Substitutions in an antibody Fv modelled against an SCP2 domain-containing protein

The target was an SCP2 domain-containing protein from Eubacteriales.

Target sequence: MTYAEFFSEIKGKFMEADVSDISEHLAYQFNIVGEAEGIFYVEVKDGAICVEPYEYFDRDAMFTGKAETFMKIAAGKLDPVLAVTLQKLKVEGDIGKALRLKEFIDKKSNSDNES

Starting Fv, numbered sequentially along each chain: VH: EVQLQQSGPELVKPGASVKMSCKASGYTFATYQMHWVKQKPGQGLEWIGYIVPYKGDAKYNEKFKGKATLTSDKSSSTAYMELSSLTSEDSAVYYCARGLTGAYWGQGTLVTVSA VL: DIVMTQSPATLSVTPGDRVSLSCRASQSVKNQLHWYRQKSHESPRLLIKYASTLESGIPSRFSGSGSGSDFTLSINSVEPEDVGVYYCQNGNSLPFTFGSGTKLEIK

Predicted complex (target, then binder):
Amino acid sequence: MTYAEFFSEIKGKFMEADVSDISEHLAYQFNIVGEAEGIFYVEVKDGAICVEPYEYFDRDAMFTGKAETFMKIAAGKLDPVLAVTLQKLKVEGDIGKALRLKEFIDKKSNSDNES
Amino acid sequence: EVQLQQSGPELVKPGASVKMSCKASGYTFATYQMHWVKQKPGQGLEWIGYIVPYKGDAKYNEKFKGKATLTSDKSSSTAYMELSSLTSEDSAVYYCARGLTGAYWGQGTLVTVSA
Amino acid sequence: DIVMTQSPATLSVTPGDRVSLSCRASQSVKNQLHWYRQKSHESPRLLIKYASTLESGIPSRFSGSGSGSDFTLSINSVEPEDVGVYYCQNGNSLPFTFGSGTKLEIK
């Protein structure tokens, strides 16, 4: 899987999120290690979500992991907290705001949330 | 094995322009910001700006707007900086550095402006 | 622009000493504060990112602390190879700015 293929798929997952009731600025950087190596960011601003395939300087938290880990989390097949415990996901920055990312996943139709 | 290889030293006359390069290898070039930093002999570090190769847009320190122009070529994984209307104040070593935290730096390009 | 003030300007020490270098920002940079060391005729090298996170490959004698506007880089037992100029960097807002540096010397 190339970076471009991975980004297209993961962007689709994030764009399913309902962030319309989020008024604060949230920004996350994702560092992909190994296969599909690269960076992308997710930003919530003014009730809208933006997902872009590059580094962003104004971020609250960063996540580092393999592409497959991010896909499992986005699909609701892996709890982000469990991923950190298993050392499959590294989180840096504002931990409180990092936990807000789970809210985006939980809000999409609620059918895939098993945490 | 992330590597940033900068072009060789430049001896130039006042009023001329110079364009230097920073060739990247070992990572997904387009997704990382490429930063440029100036260091005059025996002095500290000064941030010039960065470019996002994926989009081609750059951000500049106001001090360097009109002096420096940042570009990149994704197909060759190379970032460029052009300095215009050179004066003795532009004599310095210029570094490229990958990403926001500056974990990887080029070896520097020495520019000497001499009449 | 955020002004980064480093002190002392020069620090002369004996190998084995514990040292602390100060960096103060003119306004909050949150935890977006990075530390570099530059040896003579070399590129800067990242030591500490995000105020306190040790960069991979950097010896554990280096540590960082602080948040907001007051930060400290500590070396718990200085070695001769630690000679160089130490810079802190605002990474929180544009323009990114560096401190004037602290030169570490061995007596």

Every structure and binding outcome described here was predicted by computation, not measured.

1. Heavy-chain V52Q was expected to help and became the running best. In CDR-H2, valine had packed against target Y54, and glutamine did the same. A longer, more polar side chain may have suited the edge of that ring, but no new contact explained the gain.

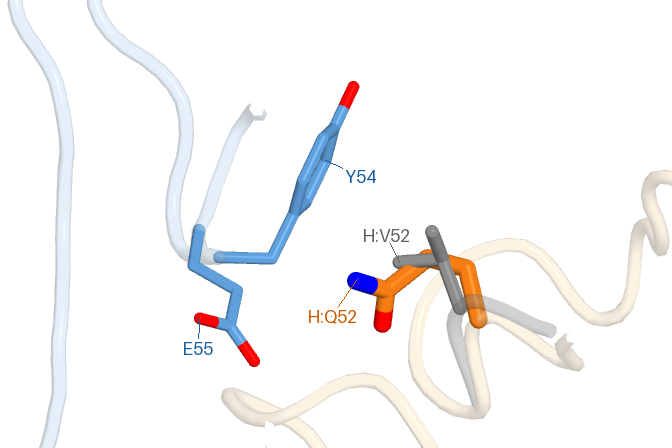
Heavy-chain V52Q beside target Y54 and E55, with the old side chain gray, the new one orange and target residues blue. Dashes in these pictures mark polar contacts in a single prediction; only those that persist from model to model count as bonds in the text.

2. Heavy-chain Y50S with light-chain Y50M was far inferior to the running best by the score. The heavy-chain tyrosine had only grazed target F57, whereas the light-chain tyrosine, in CDR-L2, had hydrogen-bonded to target R59 and packed against R59 and M62. The variant could not be placed reliably. Methionine lacks both ring and hydroxyl, a plausible cause, although the serine may have contributed.

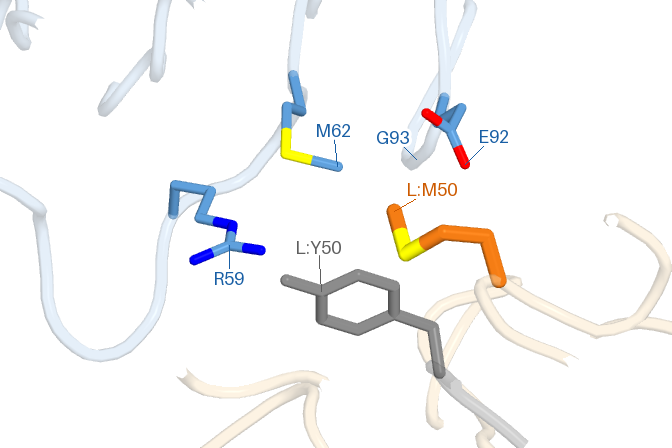
Light-chain Y50M with target R59, M62, E92 and G93.

3. Heavy-chain Y54A was expected to hurt greatly. This CDR-H2 tyrosine had rested against target P53 and Y54, and without it no dependable binding arrangement emerged. Proline and tyrosine both offer good surfaces for an aromatic ring, which a methyl group was probably too small to cover.

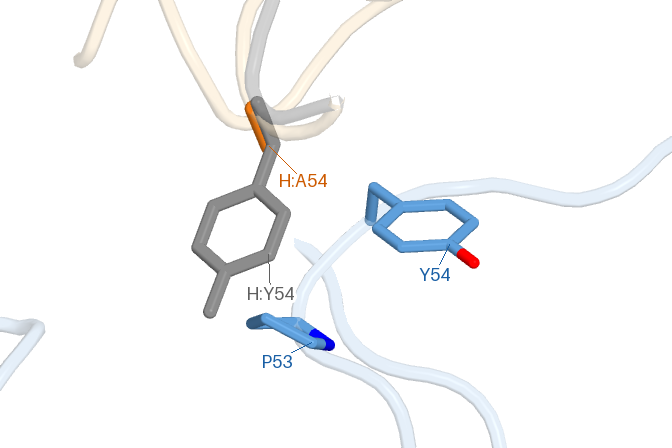
Heavy-chain Y54A, superimposed on the earlier design's pose, with target P53 and Y54.

4. Combining heavy-chain Y27K and Y32S in CDR-H1 gave a design far inferior by the score. Y27 had scarcely reached target E37, but Y32 had hydrogen-bonded to it and packed on target I39. The variant's position was uncertain. Serine keeps a hydroxyl without the ring that carries it outward, so it may have failed in both roles, though its effect was not separated from the lysine's.

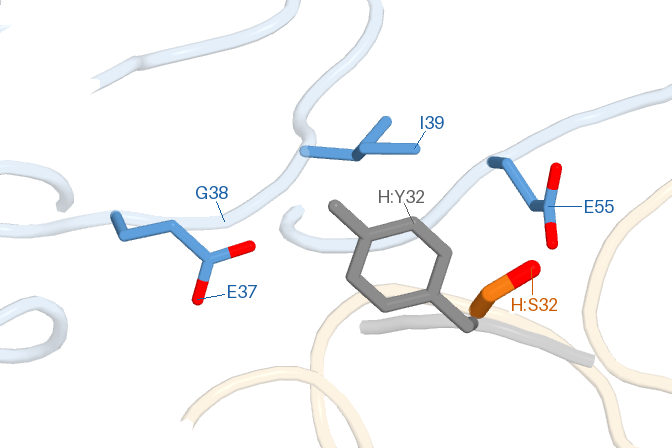
Heavy-chain Y32S, overlaid on the earlier design's pose, with target E37, G38, I39 and E55.

5. A large predicted setback followed heavy-chain L100H. The CDR-H3 leucine had lain against target E55, Y56, F57 and R59, with its backbone hydrogen-bonded to E55. Histidine yielded no trustworthy model of the complex, perhaps because a flat, polar ring fitted poorly where a branched hydrocarbon had been.

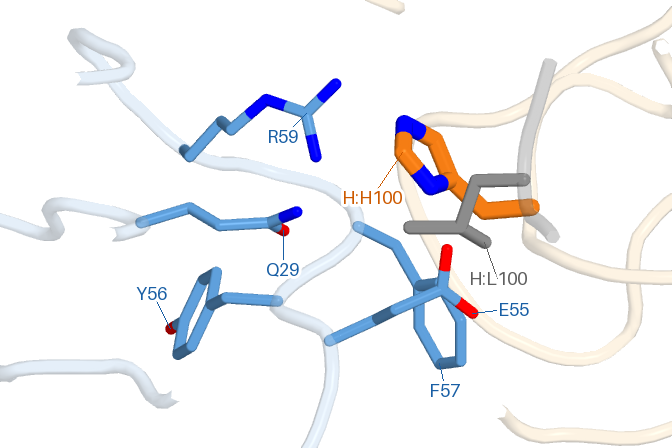
Heavy-chain L100H among target Q29, E55, Y56, F57 and R59.

6. Heavy-chain Y54W was expected to hurt severely. The tyrosine's packing on target P53 and Y54 gave way to an uncertain placement of the Fv. Since alanine had also fared badly, the site seemed to need something close to tyrosine's size and shape, and aromatic character alone did not suffice.

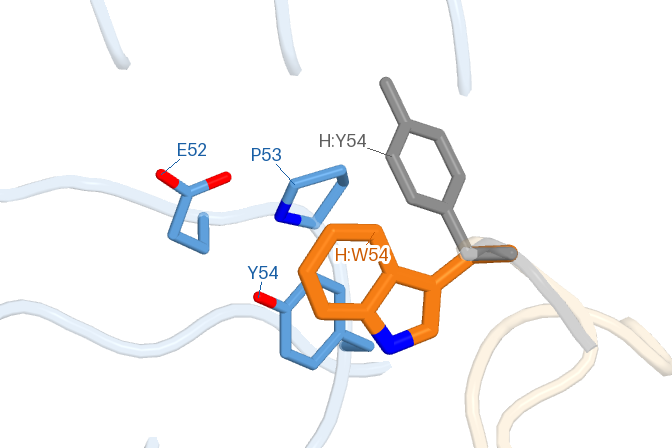
Heavy-chain Y54W, set onto the earlier design's pose, with target E52, P53 and Y54.

7. Light-chain G91I with L94F was superior by the score, and both CDR-L3 substitutions were carried forward. Isoleucine brushed target F57 where glycine had made no lasting contact, and phenylalanine took over leucine's packing on the same ring. More nonpolar surface around F57 could explain the gain, but this round did not distinguish the two contributions.

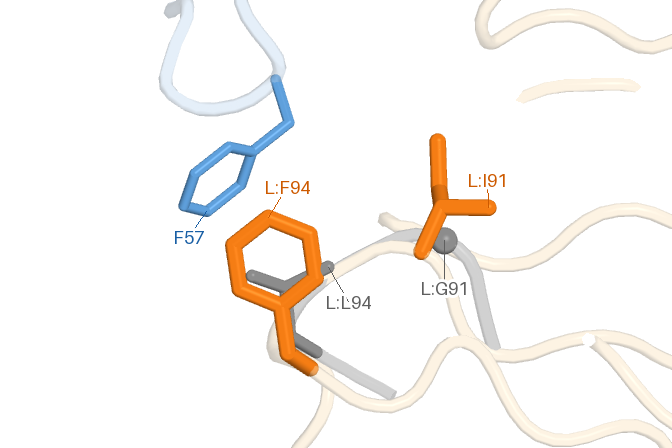
Light-chain L94F and G91I around target F57.

8. Heavy-chain Q33Y and A103D, together with light-chain Q32E and F96L, were expected to help, and all entered the running best. In CDR-H1, Y33 kept the hydrogen bond from its backbone to target E55 and the packing on that residue. It added hydrogen bonds to the backbone of target E55 and F57, plus packing on F57. In CDR-L1, E32 turned a glancing contact with target R59 into a salt bridge, pairing opposite charges. Light-chain L96 touched F57 less than phenylalanine had, and heavy-chain position 103 had no stable target contact before or after. The tyrosine and glutamate offered the likeliest explanations, but neither was tested alone.

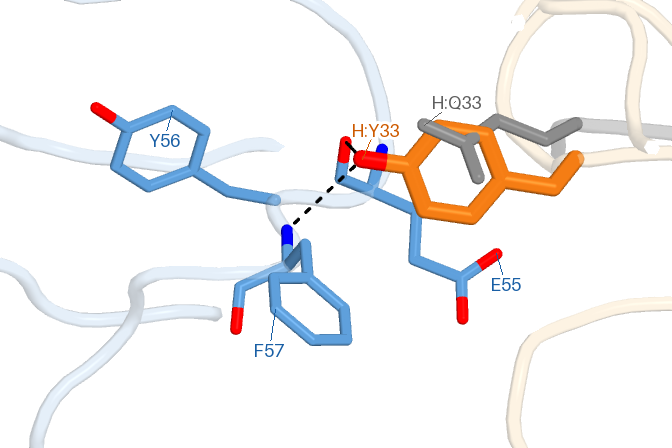
Heavy-chain Q33Y against target E55, Y56 and F57.

9. Light-chain K49I, in the framework, was far inferior to the new running best by the score. Lysine had made only marginal contact with target E92, whereas isoleucine packed against it, and light-chain L96 gained packing on target F57. Closer contact was therefore no guarantee of improvement. Replacing a positive charge with a hydrocarbon beside a carboxylate may have removed an attraction and hindered the acid's hydration.

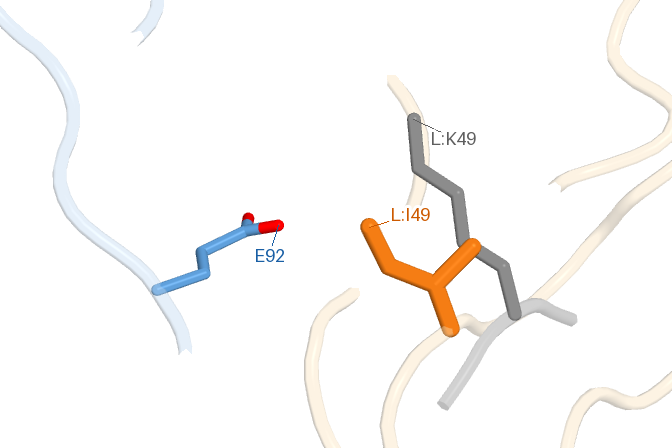
Light-chain K49I next to target E92.

10. Heavy-chain T28G with light-chain S93Y was expected to hurt substantially. The CDR-H1 threonine had packed on target Y3 and E37 and hydrogen-bonded to both the side chain and backbone of E37. Glycine kept only a bond between the backbones, and heavy-chain Y32 also lost its bond to E37. In CDR-L3, tyrosine made no persistent contact where serine had skimmed target F57. Disruption around E37 seemed the likelier cause, although the substitutions were not separated.

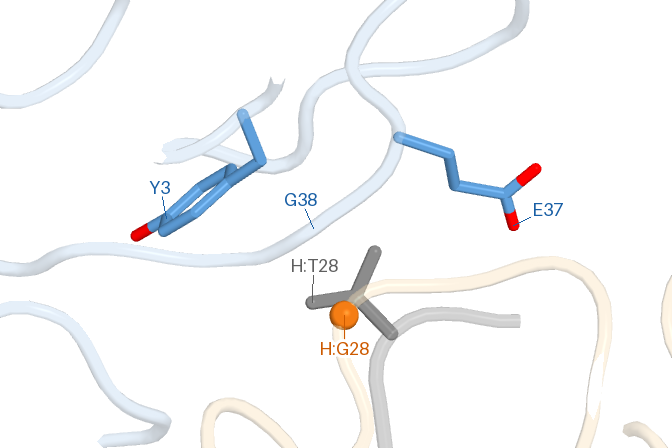
Heavy-chain T28G with target Y3, E37 and G38.

11. By the score, heavy-chain Y32I with L100V was greatly inferior. Y32 had engaged target E37 and I39, while L100 had bonded through its backbone to target E55 and packed on F57. No reliable complex was obtained. Isoleucine cannot supply tyrosine's hydrogen bond, and valine has less reach than leucine, so either could have been responsible.

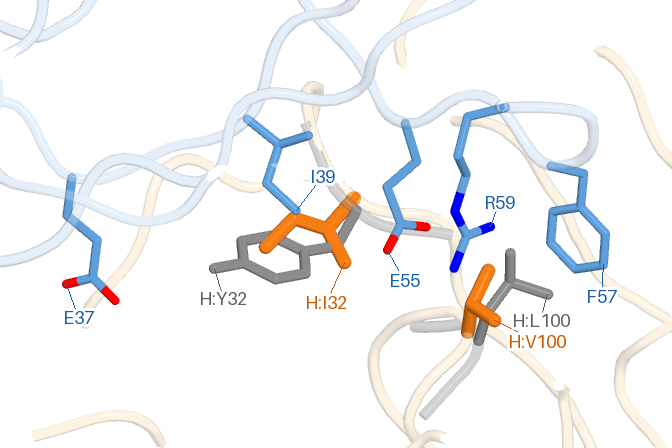
Heavy-chain L100V and Y32I with target E37, I39, E55, F57 and R59.

12. Heavy-chain Y33M and Q52M, combined with light-chain Y50F and F94E, were expected to hurt badly. Heavy-chain M33 kept its own backbone bond to target E55 and its packing on E55 and F57, but lost the bonds to their backbone. Heavy-chain M52 no longer held contact with target Y54. Light-chain F50 still packed on target M62 but, lacking a hydroxyl, lost the bond to R59. Light-chain E94 lost contact with target F57, a poor partner for a carboxylate, while light-chain L96 gained packing there. The penalty could not be assigned to any one loss.

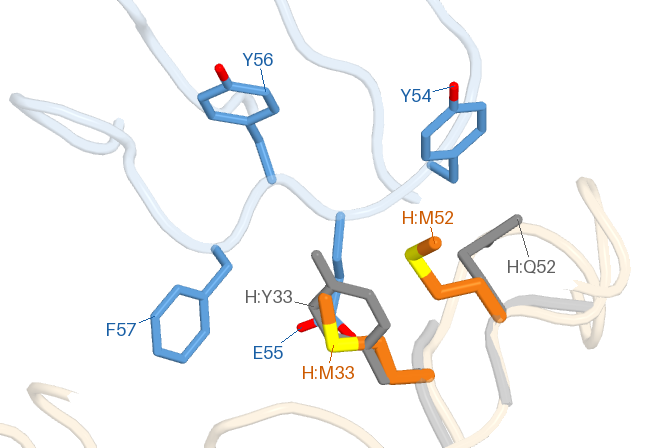
Heavy-chain Y33M and Q52M with target Y54, E55, Y56 and F57.

13. Reverting light-chain F94L was expected to make little difference, and the running best kept phenylalanine. Both side chains packed on target F57, and in the variant heavy-chain Y33 also packed on target Y56. Either hydrophobic residue apparently served. This hinted that light-chain G91I had mattered more in round 7, although neighbouring residues had since changed.

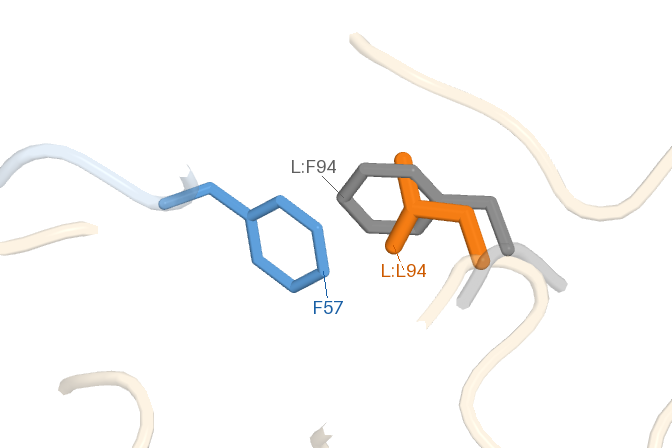
Light-chain F94L beside target F57.

14. Heavy-chain Y32H and G99N with light-chain E32F and K49H produced a design far inferior by the score, with no dependable placement. Heavy-chain Y32 had contacted target E37 and I39, and G99, in CDR-H3, had just reached target E55. Light-chain E32 had formed the salt bridge with target R59, and K49 had lain near target E92. Shortening the tyrosine, crowding the glycine site or removing either charge could each have contributed.

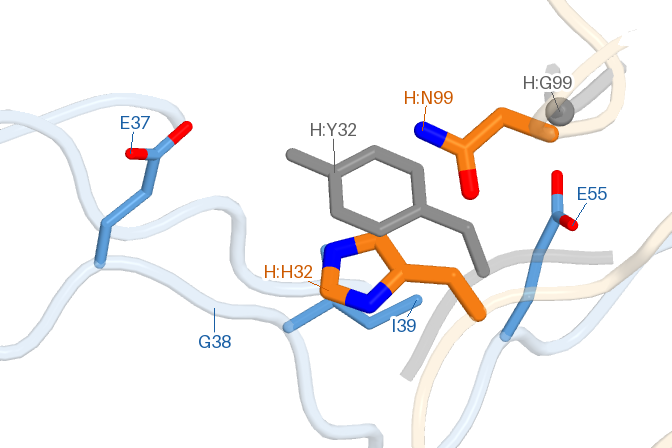
Heavy-chain Y32H and G99N near target E37, G38, I39 and E55.

15. Heavy-chain Y32P with G99L was expected to hurt markedly, and the Fv's position was again unresolved. Proline could not reproduce tyrosine's bond to target E37 and may have distorted the loop beside target I39. Leucine added bulk where glycine had lightly met target E55. Neither effect was isolated.

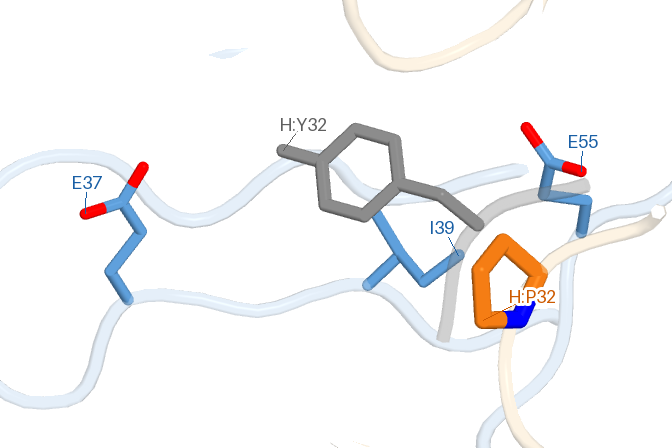
Heavy-chain Y32P with target E37, I39 and E55.

The best design overall came from round 8. It carried heavy-chain Q33Y, V52Q and A103D and light-chain Q32E, G91I, L94F and F96L. It was far superior to the start by the score, and its interface was predicted with confidence.

Final Fv: VH: EVQLQQSGPELVKPGASVKMSCKASGYTFATYYMHWVKQKPGQGLEWIGYIQPYKGDAKYNEKFKGKATLTSDKSSSTAYMELSSLTSEDSAVYYCARGLTGDYWGQGTLVTVSA VL: DIVMTQSPATLSVTPGDRVSLSCRASQSVKNELHWYRQKSHESPRLLIKYASTLESGIPSRFSGSGSGSDFTLSINSVEPEDVGVYYCQNINSFPLTFGSGTKLEIK

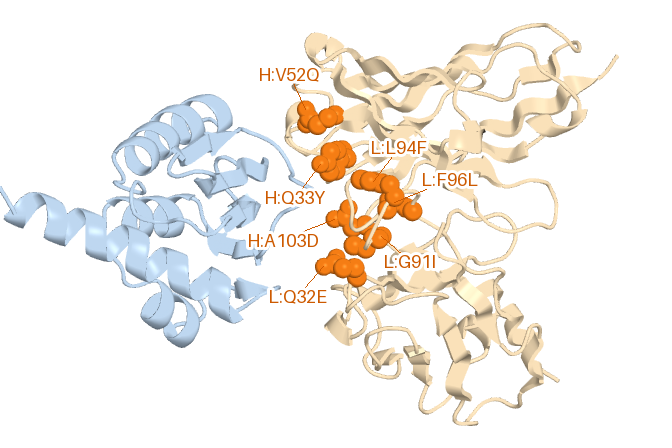
The whole final complex, with the target pale blue, the binder pale orange and side chains that differ from the start as orange spheres.

The predictions favored a binder that engaged target E37 and I39 together with the loop from P53 to R59. At the first patch, heavy-chain T28 and Y32 combined hydrogen bonding with packing, while T31 bonded to the backbone of target I39 and E55. Target P53 and Y54 were best met by tyrosine at heavy-chain 54, with glutamine preferred to valine at 52. Target E55 and F57 suited heavy-chain Y33 and L100, with phenylalanine or leucine at light-chain 94. Target R59 was matched by an acid at light-chain 32 and a tyrosine hydroxyl at light-chain 50, and lysine was preferred to isoleucine at light-chain 49, near target E92.

The clearest substitutions to avoid were alanine or tryptophan at heavy-chain 54, histidine at heavy-chain 100 and isoleucine at light-chain 49. The predictions also disfavored every design that replaced heavy-chain T28, Y32 or G99 or light-chain Y50, though these were only changed alongside other positions.